User: The target is an SRPBCC family protein from Mycoplasmatota. Where does this nanobody sit on it?

Target sequence: MNYQVELLIDAPFEKVATLYVDLNLMPIWEIGLKSIEHTEKHLFETNSKGIFHFEFGEHKMPMKVSVEKNDLPYQIIQIFEVPGAWNRCDNHFLDRGEQTLWQMDVTFKFENDMNLPLERFVEKTKASMTVFKTFAEKDQ

Starting nanobody: QVQLQESGGGLVQAGGSLRLSCAASGNTKHLTSYGWYRQAPGKEREFVAAITRKGRTFYADSVKGRFTISRDNAKNTVYLQMNSLKPEDTAVYYCASFPGGYWGQGTQVTVSS

A model of the two together, with the target as the first chain:
């Protein structure tokens, strides 16, 4: 499953990229994120790895996270893994002066193909990106 | 390069208080946030509190109303005031700053019943 999503953020691209990888502030826009486990002092460097621990009600979901490529403030490629699903997010932050065009190229691979509706994944991705957009447009 | 040094940990009885400090040195002018994390033996490192450049604060549910994060920009120092301490608060407490992902070595807090 592959798709692209983009949205415009009313903030400069260096600010956007800085906020995207700020672990202290990540729980504000990554809904359900409770803790982050990592083995390196410089999480988000190329080839870095960690575990994001999400909780949704009583449901606990550990998610393996790795960085395929860090070329910030321009690009970061992340891999997310849970049992039965692999997800690659290729993020570009394009300079538009006082704004940023955030483009995400999304790839999903599922262990079991169950005719999952593409449109629901696109909708969820846009909703998650909109939460970050709202956060990044505020004065921190 | 940013270096972080925690201090103020120790042994305290339940119901007591401690104040942790995190002194930042090096190139700190680009930092957007500081945070406190803790790790108990056999558990994952968990978020405790964060503070932005503008002084906005955020807390884990388990510490709201008991812990207060603050900062002194003139001293490049971040504080964690811990009140009404419980045995469950026993952990190594770490300071972190962003961007760059800089961490201190940690300070031990032990709360006895």
């Amino acid at each position: 499953m592959n798709y692209q999503v983009e949205l415009l953020i009313d903030a400069p691209f260096e600010k956007v990229a800085t906020l995207y990888v700020d672990l202290n502030l990540m729980p504000i826009w990554e809904i359900g994120l409770k803790s982050i486990e990592h083995t390196e002092k410089h999480l988000f460097e190329t080839n870095s790895k960690g575990i994001f621990h999400f909780e949704f009600g009583e449901h606990k979901m550990p998610m393996k996270v790795s960085v395929e490529k860090n070329d910030l403030p321009y690009q970061i490629i992340q891999i997310f893994e849970v049992p039965g699903a692999w997800n690659r997010c290729d993020n570009h932050f394009l300079d538009r002066g006082e704004q940023t065009l955030w483009q995400m190229d999304v790839t999903f691979k599922f262990e079991n193909d169950m005719n999952l509706p593409l449109e629901r994944f696109v909708e969820k991705t846009k909703a998650s990106m909109t939460v970050f957009k709202t956060f990044a447009e505020k004065d921190q | 390069q940013v270096q972080l040094q925690e201090s103020g940990g120790g042994l305290v009885q339940a119901g007591g208080s401690l104040r942790l400090s995190c002194a930042a040195s090096g190139n700190t002018k680009h930092l957007t946030s500081y945070g406190w994390y803790r790790q108990a033996p056999g558990k994952e490192r968990e978020f405790v509190a964060a503070i932005t450049r503008k002084g906005r604060t955020f807390y884990a549910d388990s510490v709201k109303g008991r812990f207060t994060i603050s900062r002194d920009n003139a001293k490049n120092t971040v504080y964690l005031q811990m009140n009404s301490l419980k045995p469950e608060d026993t952990a190594v407490y770490y300071c972190a700053s962003f961007p760059g992902g800089y961490w201190g070595q940690g300070t031990q807090v032990t709360v006895s019943s």

Model: Its CDRs gather around the target loop from D22 to L25, with CDR2 also reaching target I28, D139 and Q140. Numbering is sequential along each chain, not by an antibody scheme. All structures and binding effects here are computed, not measured.

User: Are the binder mutations K29S and K54Y together beneficial, detrimental or neutral?

Model: Strongly detrimental, as predicted. In CDR1, K29 has no stable contact, while K54 in CDR2 forms a salt bridge with target D139. The variant cannot be placed reliably, so neither mutation can be singled out.

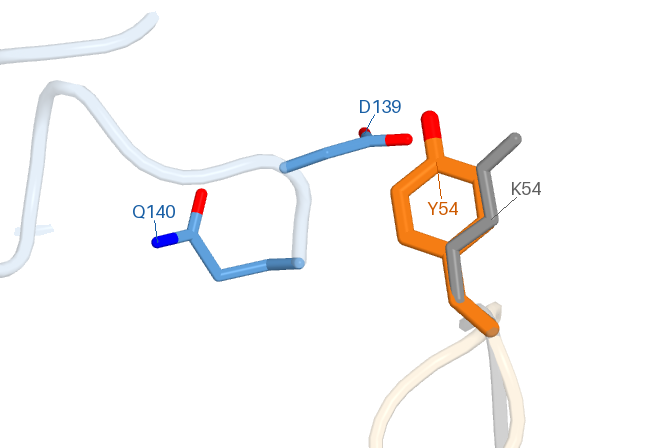
K54Y overlaid on the earlier pose, with the old side chain gray, the new orange, and target D139 and Q140 blue. Dashes in these pictures mark polar contacts in a single prediction; the text follows the consensus of the predictions, so the two can differ.

User: Do T52V and F98V make it bind better?

Model: No, predicted binding is far worse. T52 in CDR2 rests against target L25, and F98 in CDR3 covers target D22 to N24. Where the valines would sit is uncertain.

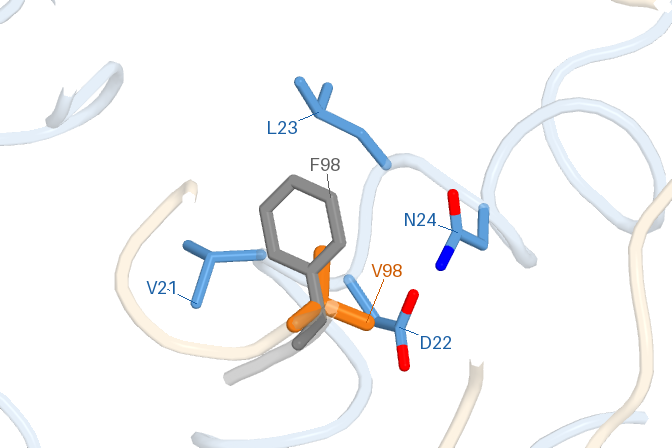
F98V overlaid on the earlier pose, beside target V21 to N24.

User: Suppose T32Y and F98G were introduced. What would happen?

Model: Binding would likely improve, making this the running best. Position 32 in CDR1 trades a hydrogen bond to target D22 for ring packing against target T18, L19, L25 and Q140. G98 makes little contact, but the nanobody shifts and its G100 gains a backbone hydrogen bond with target V21. Removing the phenyl ring may let CDR3 settle closer, though the two effects cannot be separated.

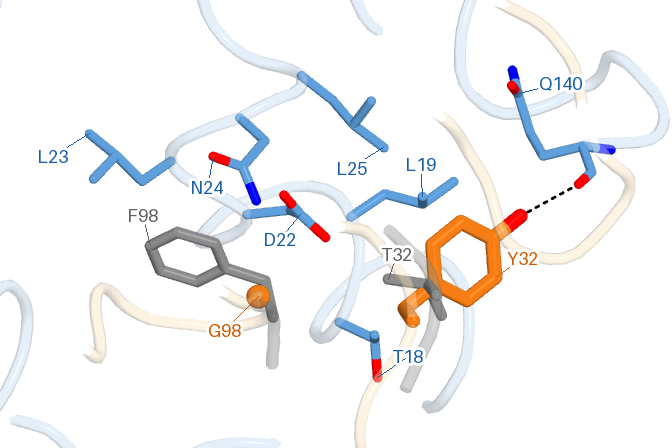
T32Y and F98G with target T18, L19, D22 to L25 and Q140.

User: On that design, how would you label Y32L with R56L?

Model: Detrimental, by prediction. L32 keeps target T18 and L19 but loses L25 and Q140, suggesting that tyrosine's reach matters. R56L removes a CDR2 positive charge near target K138, but any relief is outweighed.

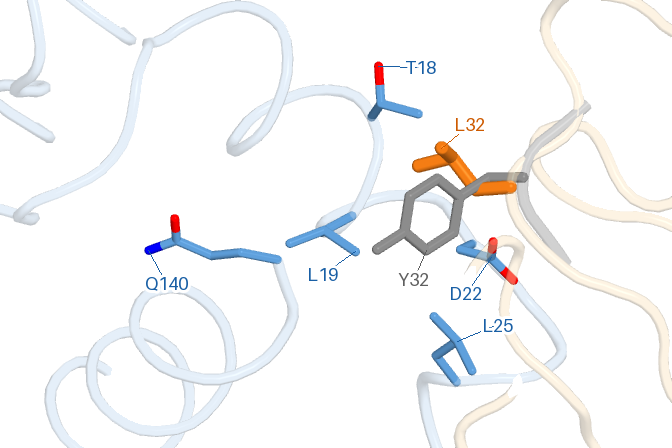
Y32L with target T18, L19, L25 and Q140.

User: Do A50Y, G100F and G101H help?

Model: No, modelled binding falls sharply, with no dependable pose. A50 in CDR2 touches target N24, and in CDR3 the G100 backbone bonds to target V21 and L23. Three added rings may crowd this close fit.

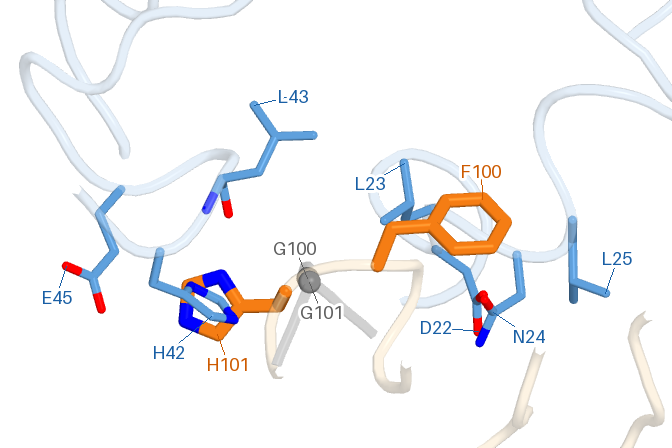
G100F and G101H overlaid on the earlier pose, near target L23, H42 and L43.

User: What would S33Q with T52S do?

Model: Predicted binding would weaken greatly. S33 in CDR1 hydrogen-bonds to target D22 and N24, and both original residues touch target L25. Glutamine may be too long for those bonds, but the variant's placement is uncertain.

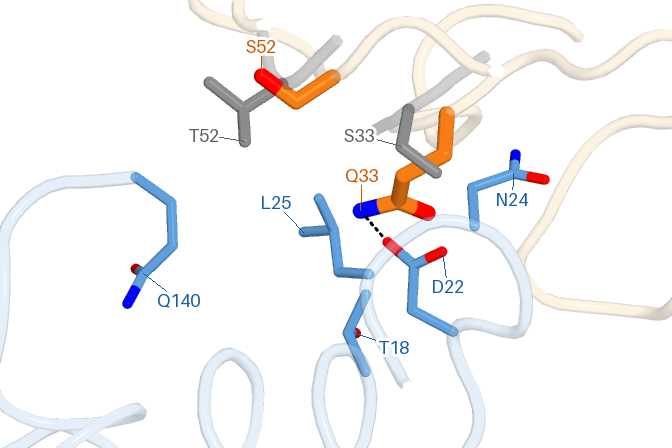
S33Q and T52S with target D22, N24 and L25.

User: Which label fits T52L, A96T and G98N?

Model: Detrimental, in the prediction. L52 adds contact with target Q140 and N98 bonds to target D22. However, target N24 loses hydrogen bonds from the binder's position 96 backbone and framework Y37, which may cost more than the gains.

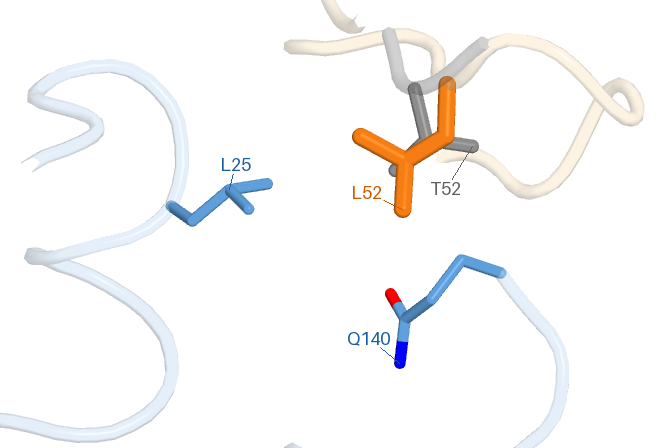
T52L with target L25 and Q140.

User: Is binding better with S33F, G35L and F58M?

Model: No, it is predicted to be much worse, and no clear pose emerges. F33 lacks the hydroxyl that bonds to target D22 and N24, and L35 adds CDR1 bulk near that asparagine. M58 replaces a CDR2 ring lying against target L25 and I28.

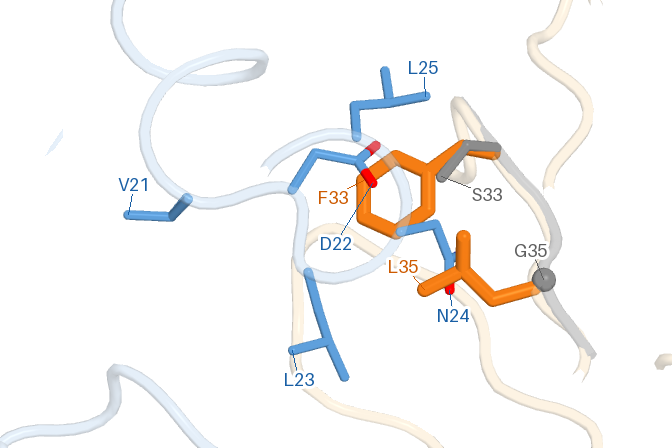
S33F and G35L overlaid on the earlier pose, beside target V21 to L25.

User: Suppose G98R and G100H were introduced?

Model: Binding would be expected to drop steeply. Both CDR3 glycines lie along target V21 to N24, where two large side chains may obstruct the backbone's approach. The new contacts cannot be assigned reliably.

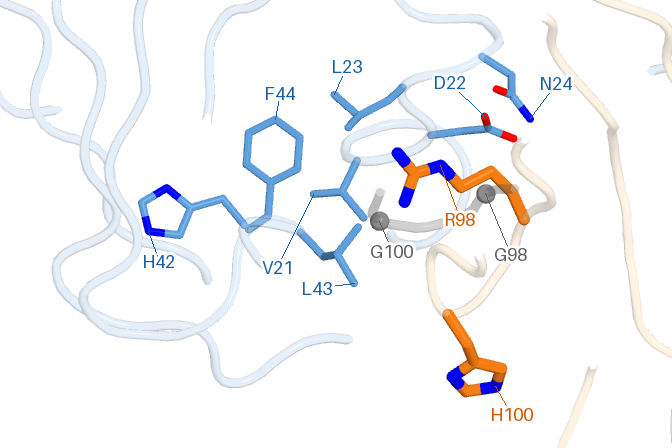
G98R and G100H with target V21 to N24 and H42.

User: Is R56Q with F58M beneficial, detrimental or neutral?

Model: Neutral, as computed, so the running best stays. Q56 removes the like charge near target K138, while M58 keeps target I28 but loses L25. These changes may offset each other.

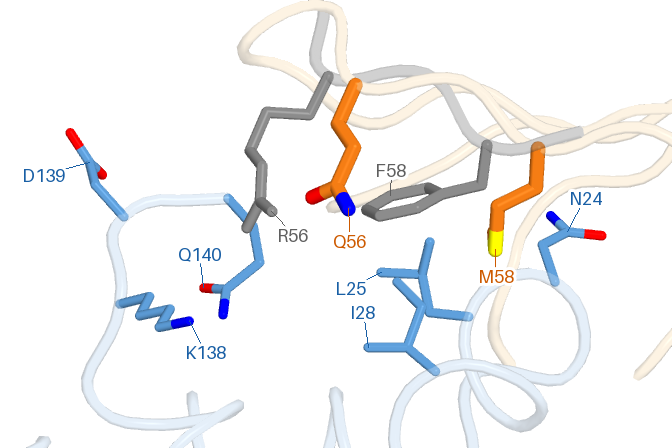
F58M and R56Q with target L25, I28 and K138.

User: Do K54L and G100L improve binding?

Model: No, predicted binding is worse. L54 contacts target Q140 but gives up the salt bridge to D139. L100 bonds through its backbone to target H42 instead of V21 and L23, perhaps loosening CDR3's hold on the central loop.

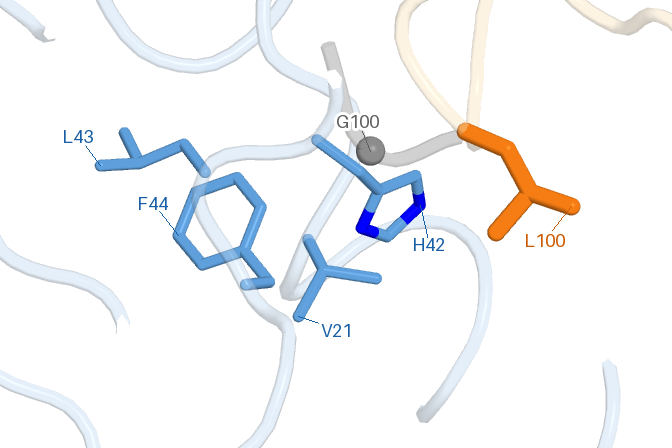
G100L with target V21, H42, L43 and F44.

User: What would happen with G35Q and G98T?

Model: Modelled binding would weaken greatly, leaving no trustworthy pose. Both glycines just brush target N24, so there may be little room for added side chains.

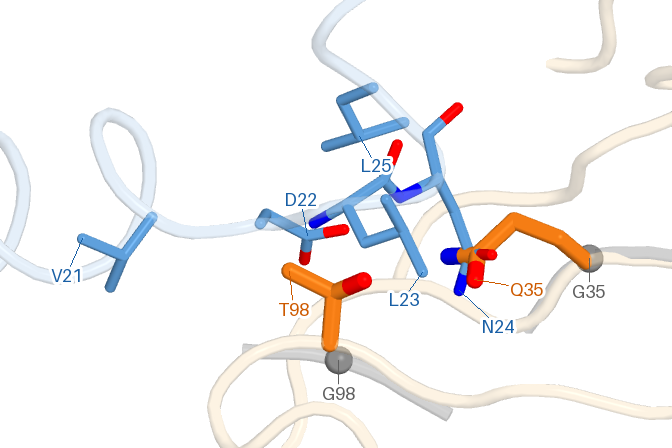
G98T and G35Q overlaid on the earlier pose, beside target V21 to L25.

User: What label goes to F58Y with G101R?

Model: Beneficial, by prediction, and both join the running best. Y58 keeps target L25 and I28, adds F135 and hydrogen-bonds to Q140, a mix suited to a ring with a polar tip. In CDR3, R101 packs against target L23, which glycine only grazed. Either mutation could drive the gain.

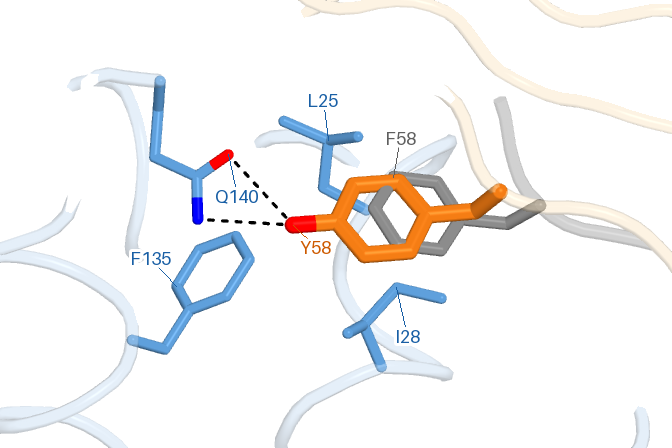
F58Y with target L25, I28, F135 and Q140.

User: Does adding K54Y, T57A and G100Q make it bind better?

Model: Yes, predicted binding goes up, and all three carry forward. Y54 lies against target D139 and Q140 without the salt bridge, while binder Y32 and T52 gain hydrogen bonds to that aspartate. Q100 reaches target H42, whereas G100 has no stable contact by this stage. Position 57 in CDR2 has none either way. K54Y also appears in the much weaker K29S variant, so the surrounding sequence seems to matter.

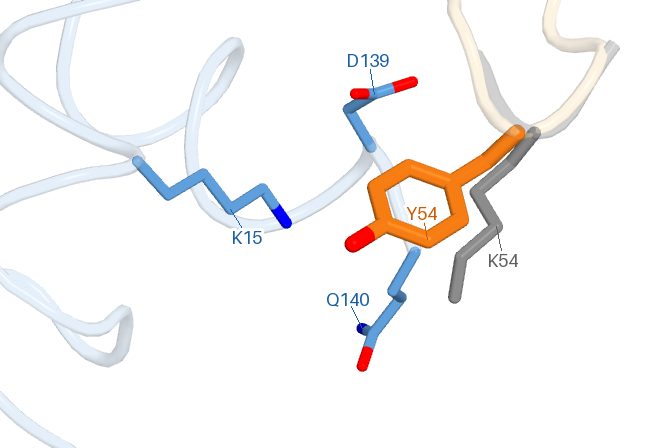
K54Y with target K15, D139 and Q140.

User: Suppose Y34F and Y58H were introduced. What then?

Model: Binding would be expected to weaken. Position 34 in CDR1 only skims target N24 with either ring. The smaller, more polar H58 keeps target I28 but loses L25 and F135, a plausible cause. Binder P99 also loses its packing against target T18, V21 and D22.

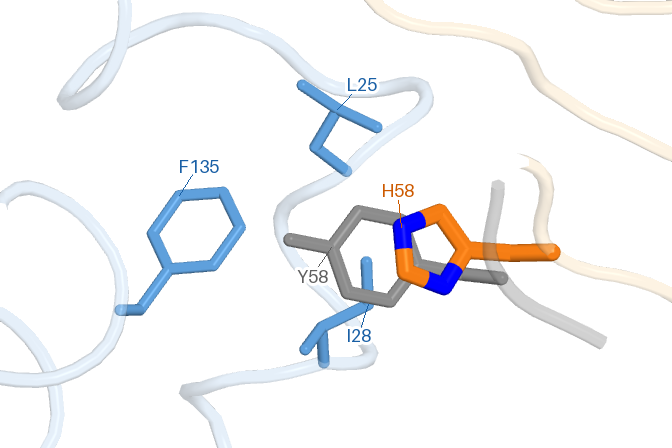
Y58H with target L25, I28 and F135.

User: How would you label R56K with Y58N?

Model: Strongly detrimental, as modelled. K56 loses arginine's packing and hydrogen bond with target K138, and N58 leaves the hydrophobic patch of target L25, I28 and F135. The nanobody shifts, and its Y32 loses target L25 and D139, suggesting that this part of CDR2 helps position the rest.

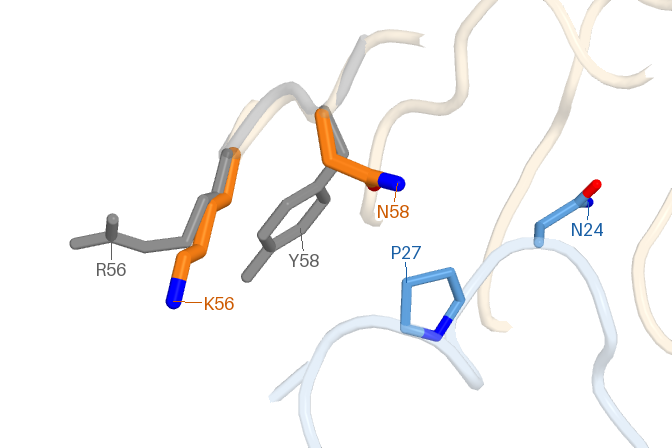
Y58N and R56K near target N24 and P27, with the old binder overlaid on the new pose.

User: Which design is best overall?

Model: The one carrying T32Y, K54Y, T57A, F58Y, F98G, G100Q and G101R. It is predicted to bind far better than the start, with a confidently modelled interface.

Its sequence: QVQLQESGGGLVQAGGSLRLSCAASGNTKHLYSYGWYRQAPGKEREFVAAITRYGRAYYADSVKGRFTISRDNAKNTVYLQMNSLKPEDTAVYYCASGPQRYWGQGTQVTVSS

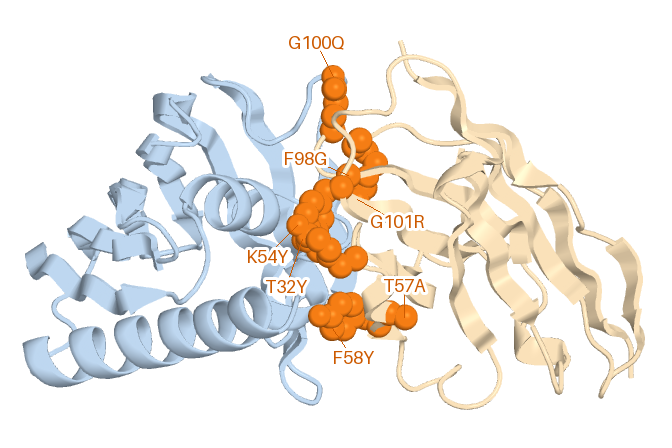
The final complex, with the target pale blue, the binder pale orange and side chains changed from the start as orange spheres.

User: What does this target want from a binder?

Model: The predictions favor tyrosines at binder positions 32 and 58, one spanning target T18, L19 and L25, the other target L25, I28 and F135. They also favor keeping the hydrogen bonds from binder S33, Y37 and the A96 backbone to target N24, with small residues at binder 33, 35, 50 and 98. Around this core, binder T52, Y54 and R56 hold target K138 to Q140, while binder P99, Q100 and R101 meet target T18, H42 and L23 respectively.

They disfavor crowding the target's central loop or putting smaller polar residues at binder 58. Position 100 appears to depend on context: glutamine features in a gain, but leucine, histidine and phenylalanine in losses on an earlier design. Every variant combines mutations, so these single-position preferences remain inferences.